# Varying a nanobody against a Caulobacter MmcQ/YjbR protein

The target is an MmcQ/YjbR family DNA-binding protein from Caulobacter, possibly just one domain of it.

Target sequence: MTPEAFRKLVLSFPRAREREVLGTREYRVRDRAFATWGWPQDGWITVKVPASEQEAFIRRYAACQSIPGRPGVMRLYLADVEENDIRPVVDAAWKLAVALD

The binder is a 122-residue nanobody, numbered sequentially rather than by an antibody scheme.

Starting sequence: QVQLQESGGGSVQPGGSLTLSCAASGYTSSIAVMGWFRQAPGKENEGVAAIIVELGSTTYADSVKGRFTISRDNAKDTVYLRMNSLKPEDTAIYYCASSTDMFISREDMKYWGQGTQVTVSS

Predicted starting complex, target first:
């Protein structure tokens, strides 16, 4: 999916806001970030989900990659991702951010 | 808990170079991101550079790209900011910061150093 489609998807969640950070984009609810574009590198996104849900997402979606030592944090190459596949992942990340707030 | 200590600040002429260091101590295995921030007089705190501990990926503010380099010594839990081609606009207090998450905004940082002054003037 395109960066613009990802941005639109993430911003469709209640109180989700975008911030430009060091040439990347960060998505947050108040003080809790839950997704990025252009980090950890160009063309990639990061999504933070509950650690207990991470393994199920990785099994279901081949595009989800873990980051060593960071439970619940996944990275994806956005060009390989379809909106209907990533929407449940973004929903889980947004719910986590709201619950921790 | 994590403690951060900056060093290496000082005064230089325009076009000069400085290297800042940030030593981390305490529960350093929890650190996911380390970054440098700066605050000039009368301006807001802004991000300068960030590095992911596990991946080594880096990013920079547009104003410092090509002049500044962030790096990390994995063995020493120490992050460096090499600053070349310094300009008067780079004059600020520089802060080291760290997060246990992969996010790099000022608001995502949990631990902060006390700051070190960098002054660029003729």
């Amino acid at each position: 999916m395109t960066p613009e489609a990802f941005r639109k998807l993430v911003l469709s969640f209640p109180r989700a806001r975008e911030r430009e950070v060091l040439g990347t984009r960060e998505y947050r609810v108040r003080d809790r970030a839950f997704a990025t574009w252009g980090w950890p590198q160009d063309g990639w996104i990061t999504v933070k989900v509950p650690a207990s849900e991470q393994e199920a997402f990785i099994r279901r979606y081949a595009a989800c990659q873990s980051i060593p030592g960071r439970p619940g944090v996944m990275r994806l190459y956005l060009a390989d991702v379809e909106e209907n596949d990533i929407r449940p992942v973004v929903d889980a990340a947004w719910k986590l951010a709201v619950a921790l707030d | 808990q994590v403690q951060l200590q900056e060093s290496g600040g000082g005064s230089v002429q325009p076009g000069g170079s400085l290297t800042l260091s940030c030593a981390a101590s305490g529960y350093t295995s929890s650190i996911a991101v380390m970054g440098w921030f700066r605050q000039a007089p009368g301006k807001e705190n802004e991000g300068v550079a960030a590095i992911i501990v596990e991946l080594g990926s880096t990013t920079y503010a547009d104003s410092v790209k090509g002049r500044f380099t962030i790096s990390r010594d994995n063995a020493k839990d120490t992050v460096y900011l090499r600053m070349n081609s310094l300009k008067p606009e780079d004059t600020a207090i520089y802060y080291c910061a760290s997060s246990t998450d992969m996010f790099i905004s000022r608001e995502d940082m949990k631990y902060w150093g006390q700051g070190t002054q960098v002054t660029v003037s003729s």

The target site spans strands carrying R19, V21, E26, R28, A33 through T36, T46, K48 and R75, and loops carrying L22, D31, W39, P40 and R70. All structures and outcomes here are model predictions, not experimental results.

Each variant is built on and compared with the current lead, initially the starting design. Substituted positions belong to the binder, and their contact partners to the target.

## E54D and M102N

The predicted binding outcome for E54D with M102N is a wash. In CDR2, D54 forms a salt bridge with target R70, which glutamate only grazed. In CDR3, N102 gains hydrogen bonds to W39 and T46 but gives up methionine's packing on I67 and R70. These changes may offset each other.

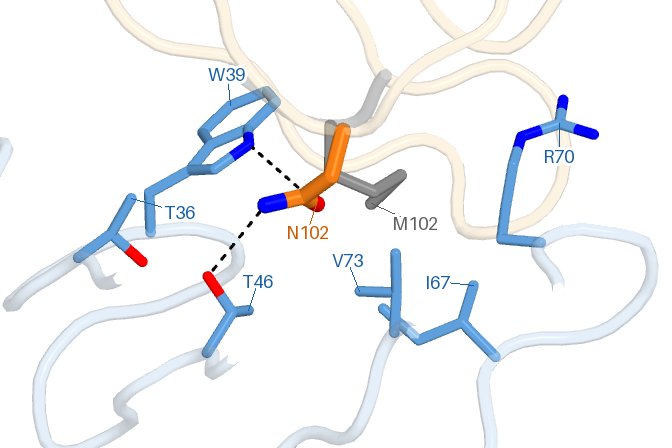
M102N near target W39, T46 and R70, with the old side chain gray, the new one orange and target residues blue. Throughout, dashed lines are the polar contacts of just the one model drawn; the discussion ignores those that don't recur across predictions.

## I31F and F103Y

I31F with F103Y is expected to weaken the complex. Position 31 in CDR1 keeps its backbone hydrogen bond to target R70. In CDR3, Y103 hydrogen-bonds to the A33 backbone but loses packing on A35, and binder D108 loses its salt bridge to R28. The added hydroxyl may shift the ring unfavorably, though F31 could also contribute.

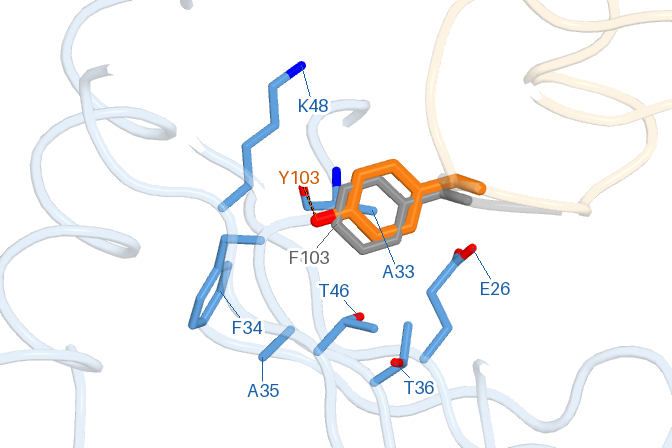
F103Y beside target A33, F34, A35, T36 and K48.

## S30T and S57T

Predicted affinity for the S30T and S57T variant stays about the same. Position 30 in CDR1 still just brushes target R70, and T57 in CDR2 preserves serine's hydrogen bond to the P40 backbone. The extra methyl groups seem to add little.

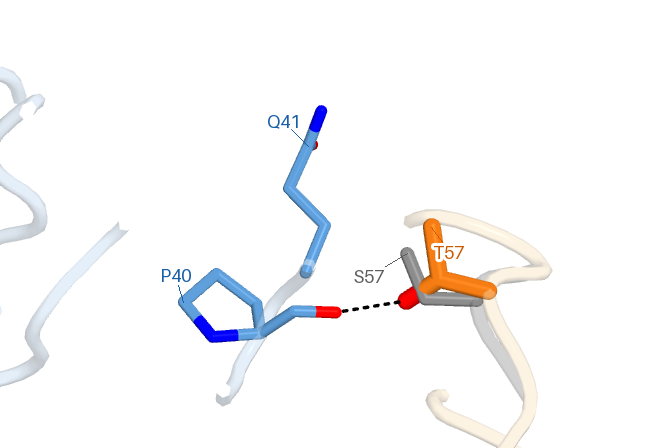
S57T beside target P40 and Q41.

## I104V and S105Q

Together, I104V and S105Q sharply weaken modelled affinity. In the current lead's CDR3, I104 packs against target V21, L22 and W39, while S105 touches V21 and hydrogen-bonds to E26. The variant has no reliable docked structure, so contacts cannot explain the loss.

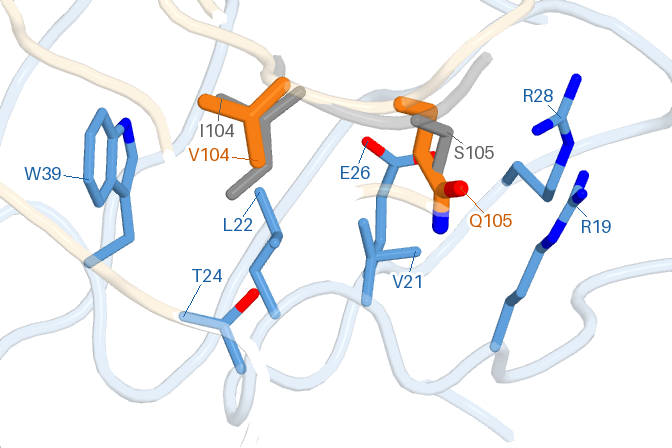
I104V and S105Q near target V21, L22, E26 and W39.

## L55Y and F103W

The verdict on L55Y with F103W is reduced predicted binding. In CDR2, Y55 keeps leucine's contact with target I67 but loses P40. W103 retains all of phenylalanine's partners and adds T46. The lost proline packing is a plausible cost.

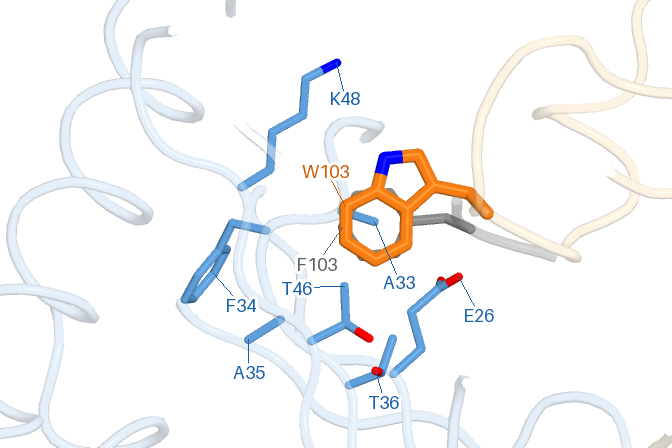
F103W beside target A33, F34, T36, T46 and K48.

## S57A and F103W

Against the current lead, S57A with F103W is a computed draw. A57 trades the hydrogen bond to target P40 for packing, and W103 again reaches T46. Tryptophan thus appears tolerated, pointing to L55Y as the previous variant's likelier problem.

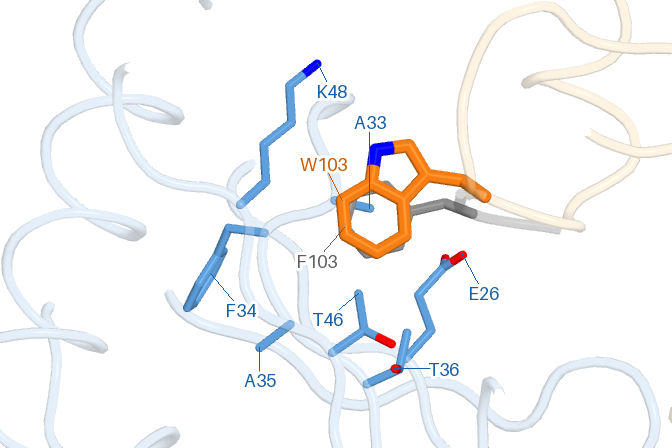
F103W against target A33 through T36, T46 and K48.

## S57Y and I104F

S57Y with I104F is expected to loosen the complex. Y57 exchanges the target P40 hydrogen bond for one to Q41 and packs on both residues. F104 adds T24 to isoleucine's partners. The added contacts do not explain the decline, although either ring may be too bulky.

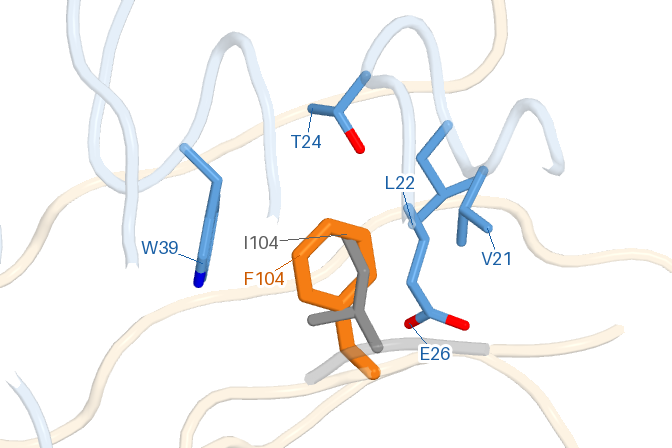
I104F among target V21, L22, T24 and W39.

## I52N and D108N

Predicted affinity goes up with I52N and D108N. In CDR2, N52 keeps packing on target W39 but loses P40. In CDR3, D108 paired with R28 while sitting near the negative E26. Neutral N108 removes that repulsion, and binder E107 takes over the R28 salt bridge. This charge relief may explain the gain, though neither substitution is isolated. Both enter the current lead.

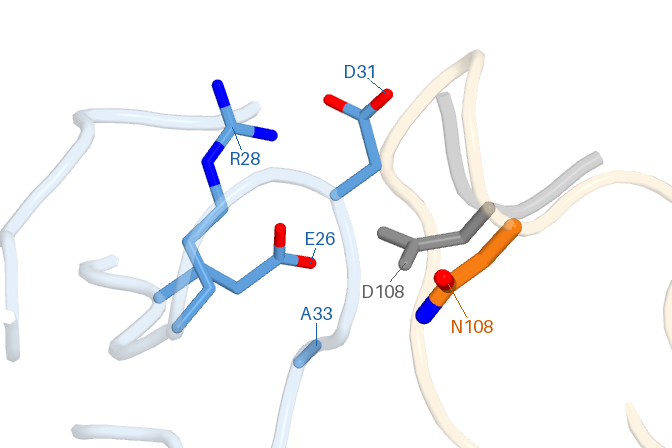
D108N near target E26, R28, D31 and A33.

## S30Q and E107A

S30Q with E107A leaves modelled affinity roughly as is. Q30 keeps a backbone hydrogen bond to target R70, while A107 forfeits salt bridges to R19 and R28. Those bridges may be worth little overall, since charged groups must shed water to pair. The current lead stands.

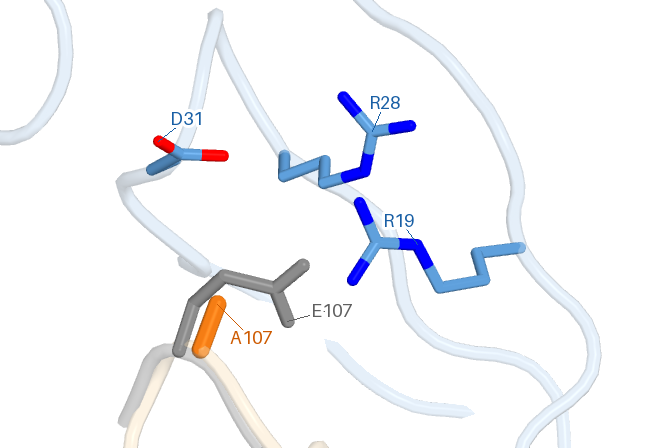
E107A near target R19, R28 and D31.

## E54D and I104V

The verdict on E54D with I104V is improved predicted binding, and both carry forward. D54 keeps the salt bridge that E54 now makes with target R70. V104 retains V21, L22 and W39 and adds T24. Binder N52 and S57 gain packing on P40 and W39, respectively, suggesting that shorter side chains permit closer seating. Valine's tolerance here also casts suspicion on S105Q in the earlier pairing, although the background differs.

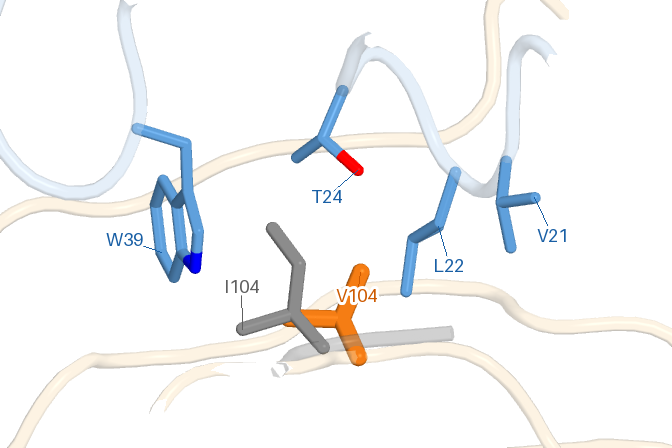
I104V among target V21, L22, T24 and W39.

## D54N and E107R

The computed outcome for D54N with E107R is a large loss. N54 reduces the target R70 salt bridge to a hydrogen bond. R107 pairs with D31 but abandons both arginine bridges and puts positive charge beside R28. Since alanine was tolerated at 107, the new repulsion or the neutralized position 54 seems more important than those missing bridges.

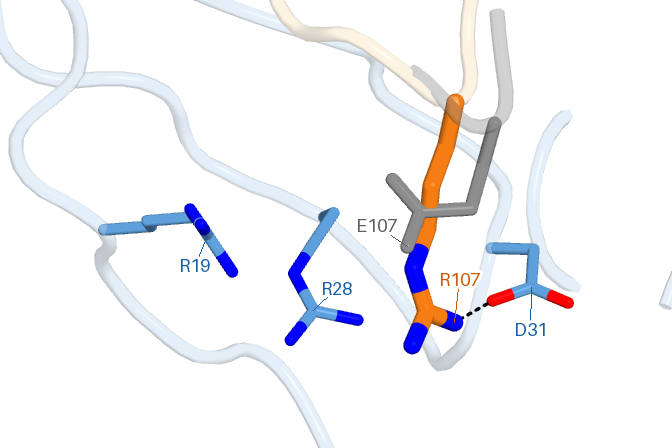
E107R near target R19, R28 and D31.

## D101H and V104I

D101H with V104I is expected to leave the complex about as stable. In CDR3, H101 loses the salt bridge to target K48, and I104 loses T24. New hydrogen bonds from binder S105 and N108 may compensate. The current lead keeps D101 and V104.

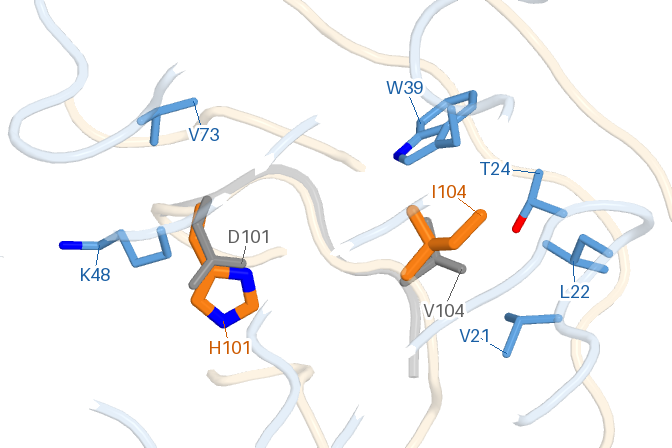
D101H and V104I near target K48, L22, T24 and W39.

## D101G and F103L

Predicted affinity for the D101G and F103L variant drops steeply, and no dependable pose emerges. The substitutions remove the salt bridge to target K48 and the ring lying across A33 through T36. The bridge already appeared dispensable, so the missing ring or glycine's flexibility is the likelier cause.

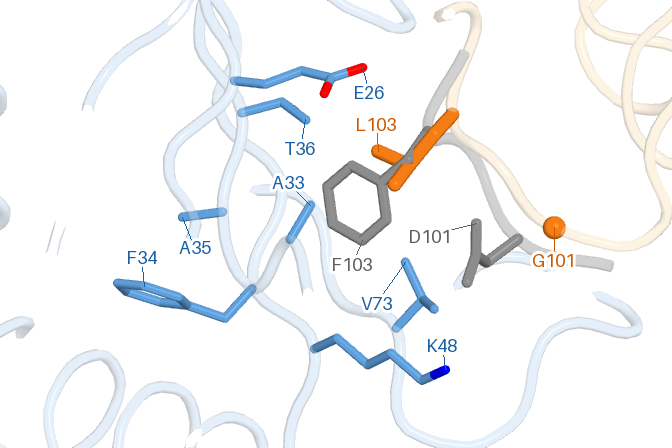
D101G and F103L near target A33 through T36 and K48.

## A32D and S57P

A32D with S57P weakens modelled affinity. In CDR1, D32 packs on target R70 as alanine did, without forming a salt bridge. P57 loses W39 packing and the P40 hydrogen bond. Alanine at 57 managed without that bond, so proline's rigidity or the unpaired charge at 32 may be responsible.

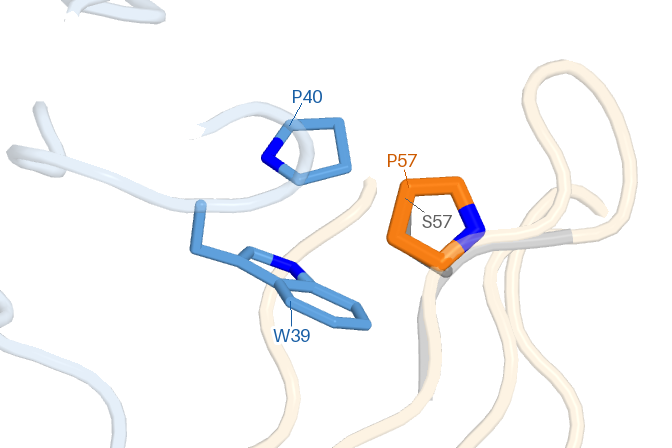
S57P beside target W39 and P40.

## S99A and M102D

The verdict on S99A with M102D is stronger predicted binding, and both join the current lead. Position 99 in CDR3 has no stable target contact either way. D102 loses methionine's V73 packing but keeps the W39 backbone bond, hydrogen-bonds to T46 and forms a salt bridge with R75. Binder D54 also reaches R75. Asparagine at 102 bonded to T46 without an overall gain, so charge may be what helps, though A99 could influence loop shape.

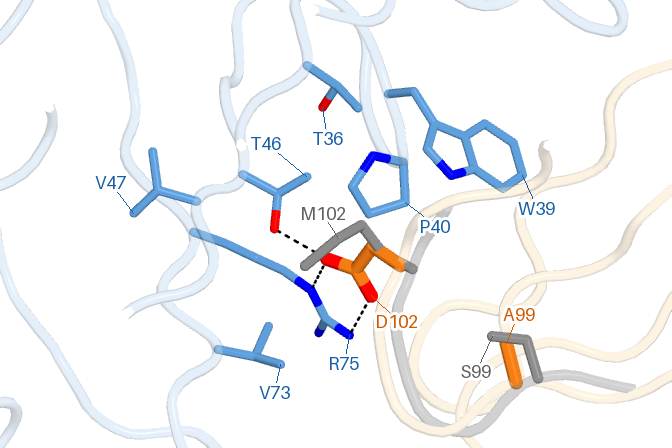
S99A and M102D, with target W39, T46, V73 and R75.

## S30G and S105R

Relative to the current lead, S30G with S105R is a predicted loss. Position 30 remains at the fringe of target R70. R105 swaps the E26 hydrogen bond for a D31 salt bridge but sits against the positive R28, and binder E107 loses both its bridges. A long cation seems poorly suited here.

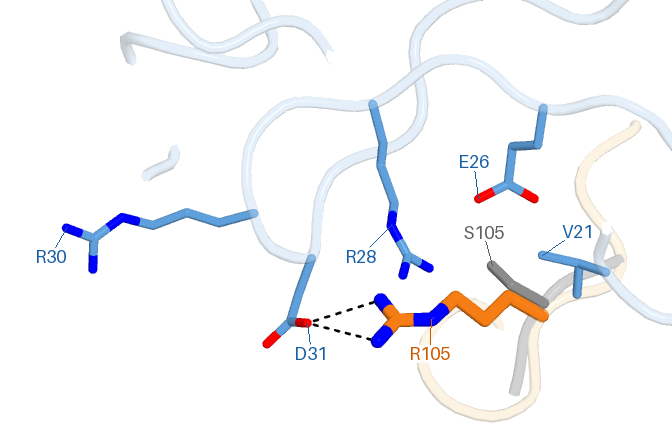
S105R near target V21, E26, R28 and D31.

## S57W and T59D

S57W with T59D is expected to weaken the complex greatly. In the current lead's CDR2, S57 and T59 hydrogen-bond to the target P40 and L22 backbones, and both pack on W39. Bulk or charge could disrupt this fit, but the variant yields no trustworthy structure to show how.

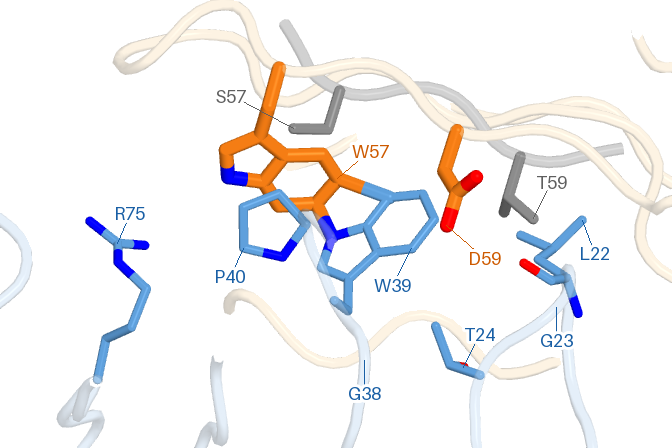
S57W and T59D near target L22, T24, W39 and P40.

## The resulting design

The best design carries I52N, E54D, S99A, M102D, I104V and D108N. It has a confidently modelled interface and is predicted to bind far better than the start.

Final sequence: QVQLQESGGGSVQPGGSLTLSCAASGYTSSIAVMGWFRQAPGKENEGVAAINVDLGSTTYADSVKGRFTISRDNAKDTVYLRMNSLKPEDTAIYYCASATDDFVSRENMKYWGQGTQVTVSS

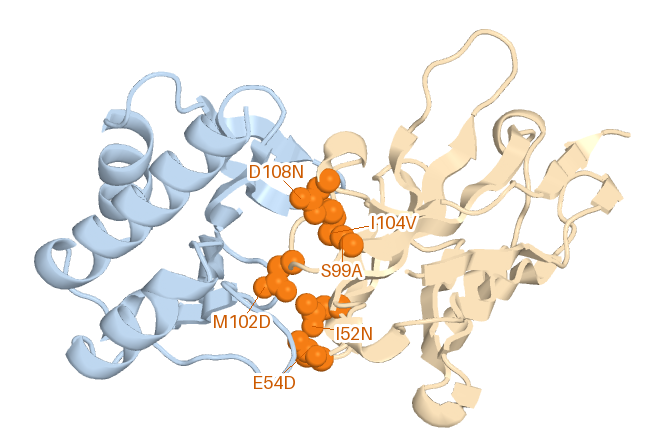
The final complex, with the target pale blue, the binder pale orange and side chains that differ from the start as orange spheres.

## What the target wants

The predictions favor an aromatic ring at binder 103, phenylalanine or possibly tryptophan, across target A33 through T36. Beside it, a compact aliphatic residue at 104 covers L22 and W39. Binder N52, L55, a small residue at 57 and T59 complete the packing around target W39 and P40, while S105 hydrogen-bonds to E26.

For charge, they favor aspartates at binder 54 and 102 facing target R70 and R75, and a neutral residue at 108 near E26. The salt bridges from binder 101 and 107 appear more expendable.

They disfavor arginine at binder 105 or 107 near target R28, bulky rings at 55, 57 or 104, proline at 57, and tyrosine or leucine at 103. Because every variant pairs two substitutions, these single-position preferences remain inferences.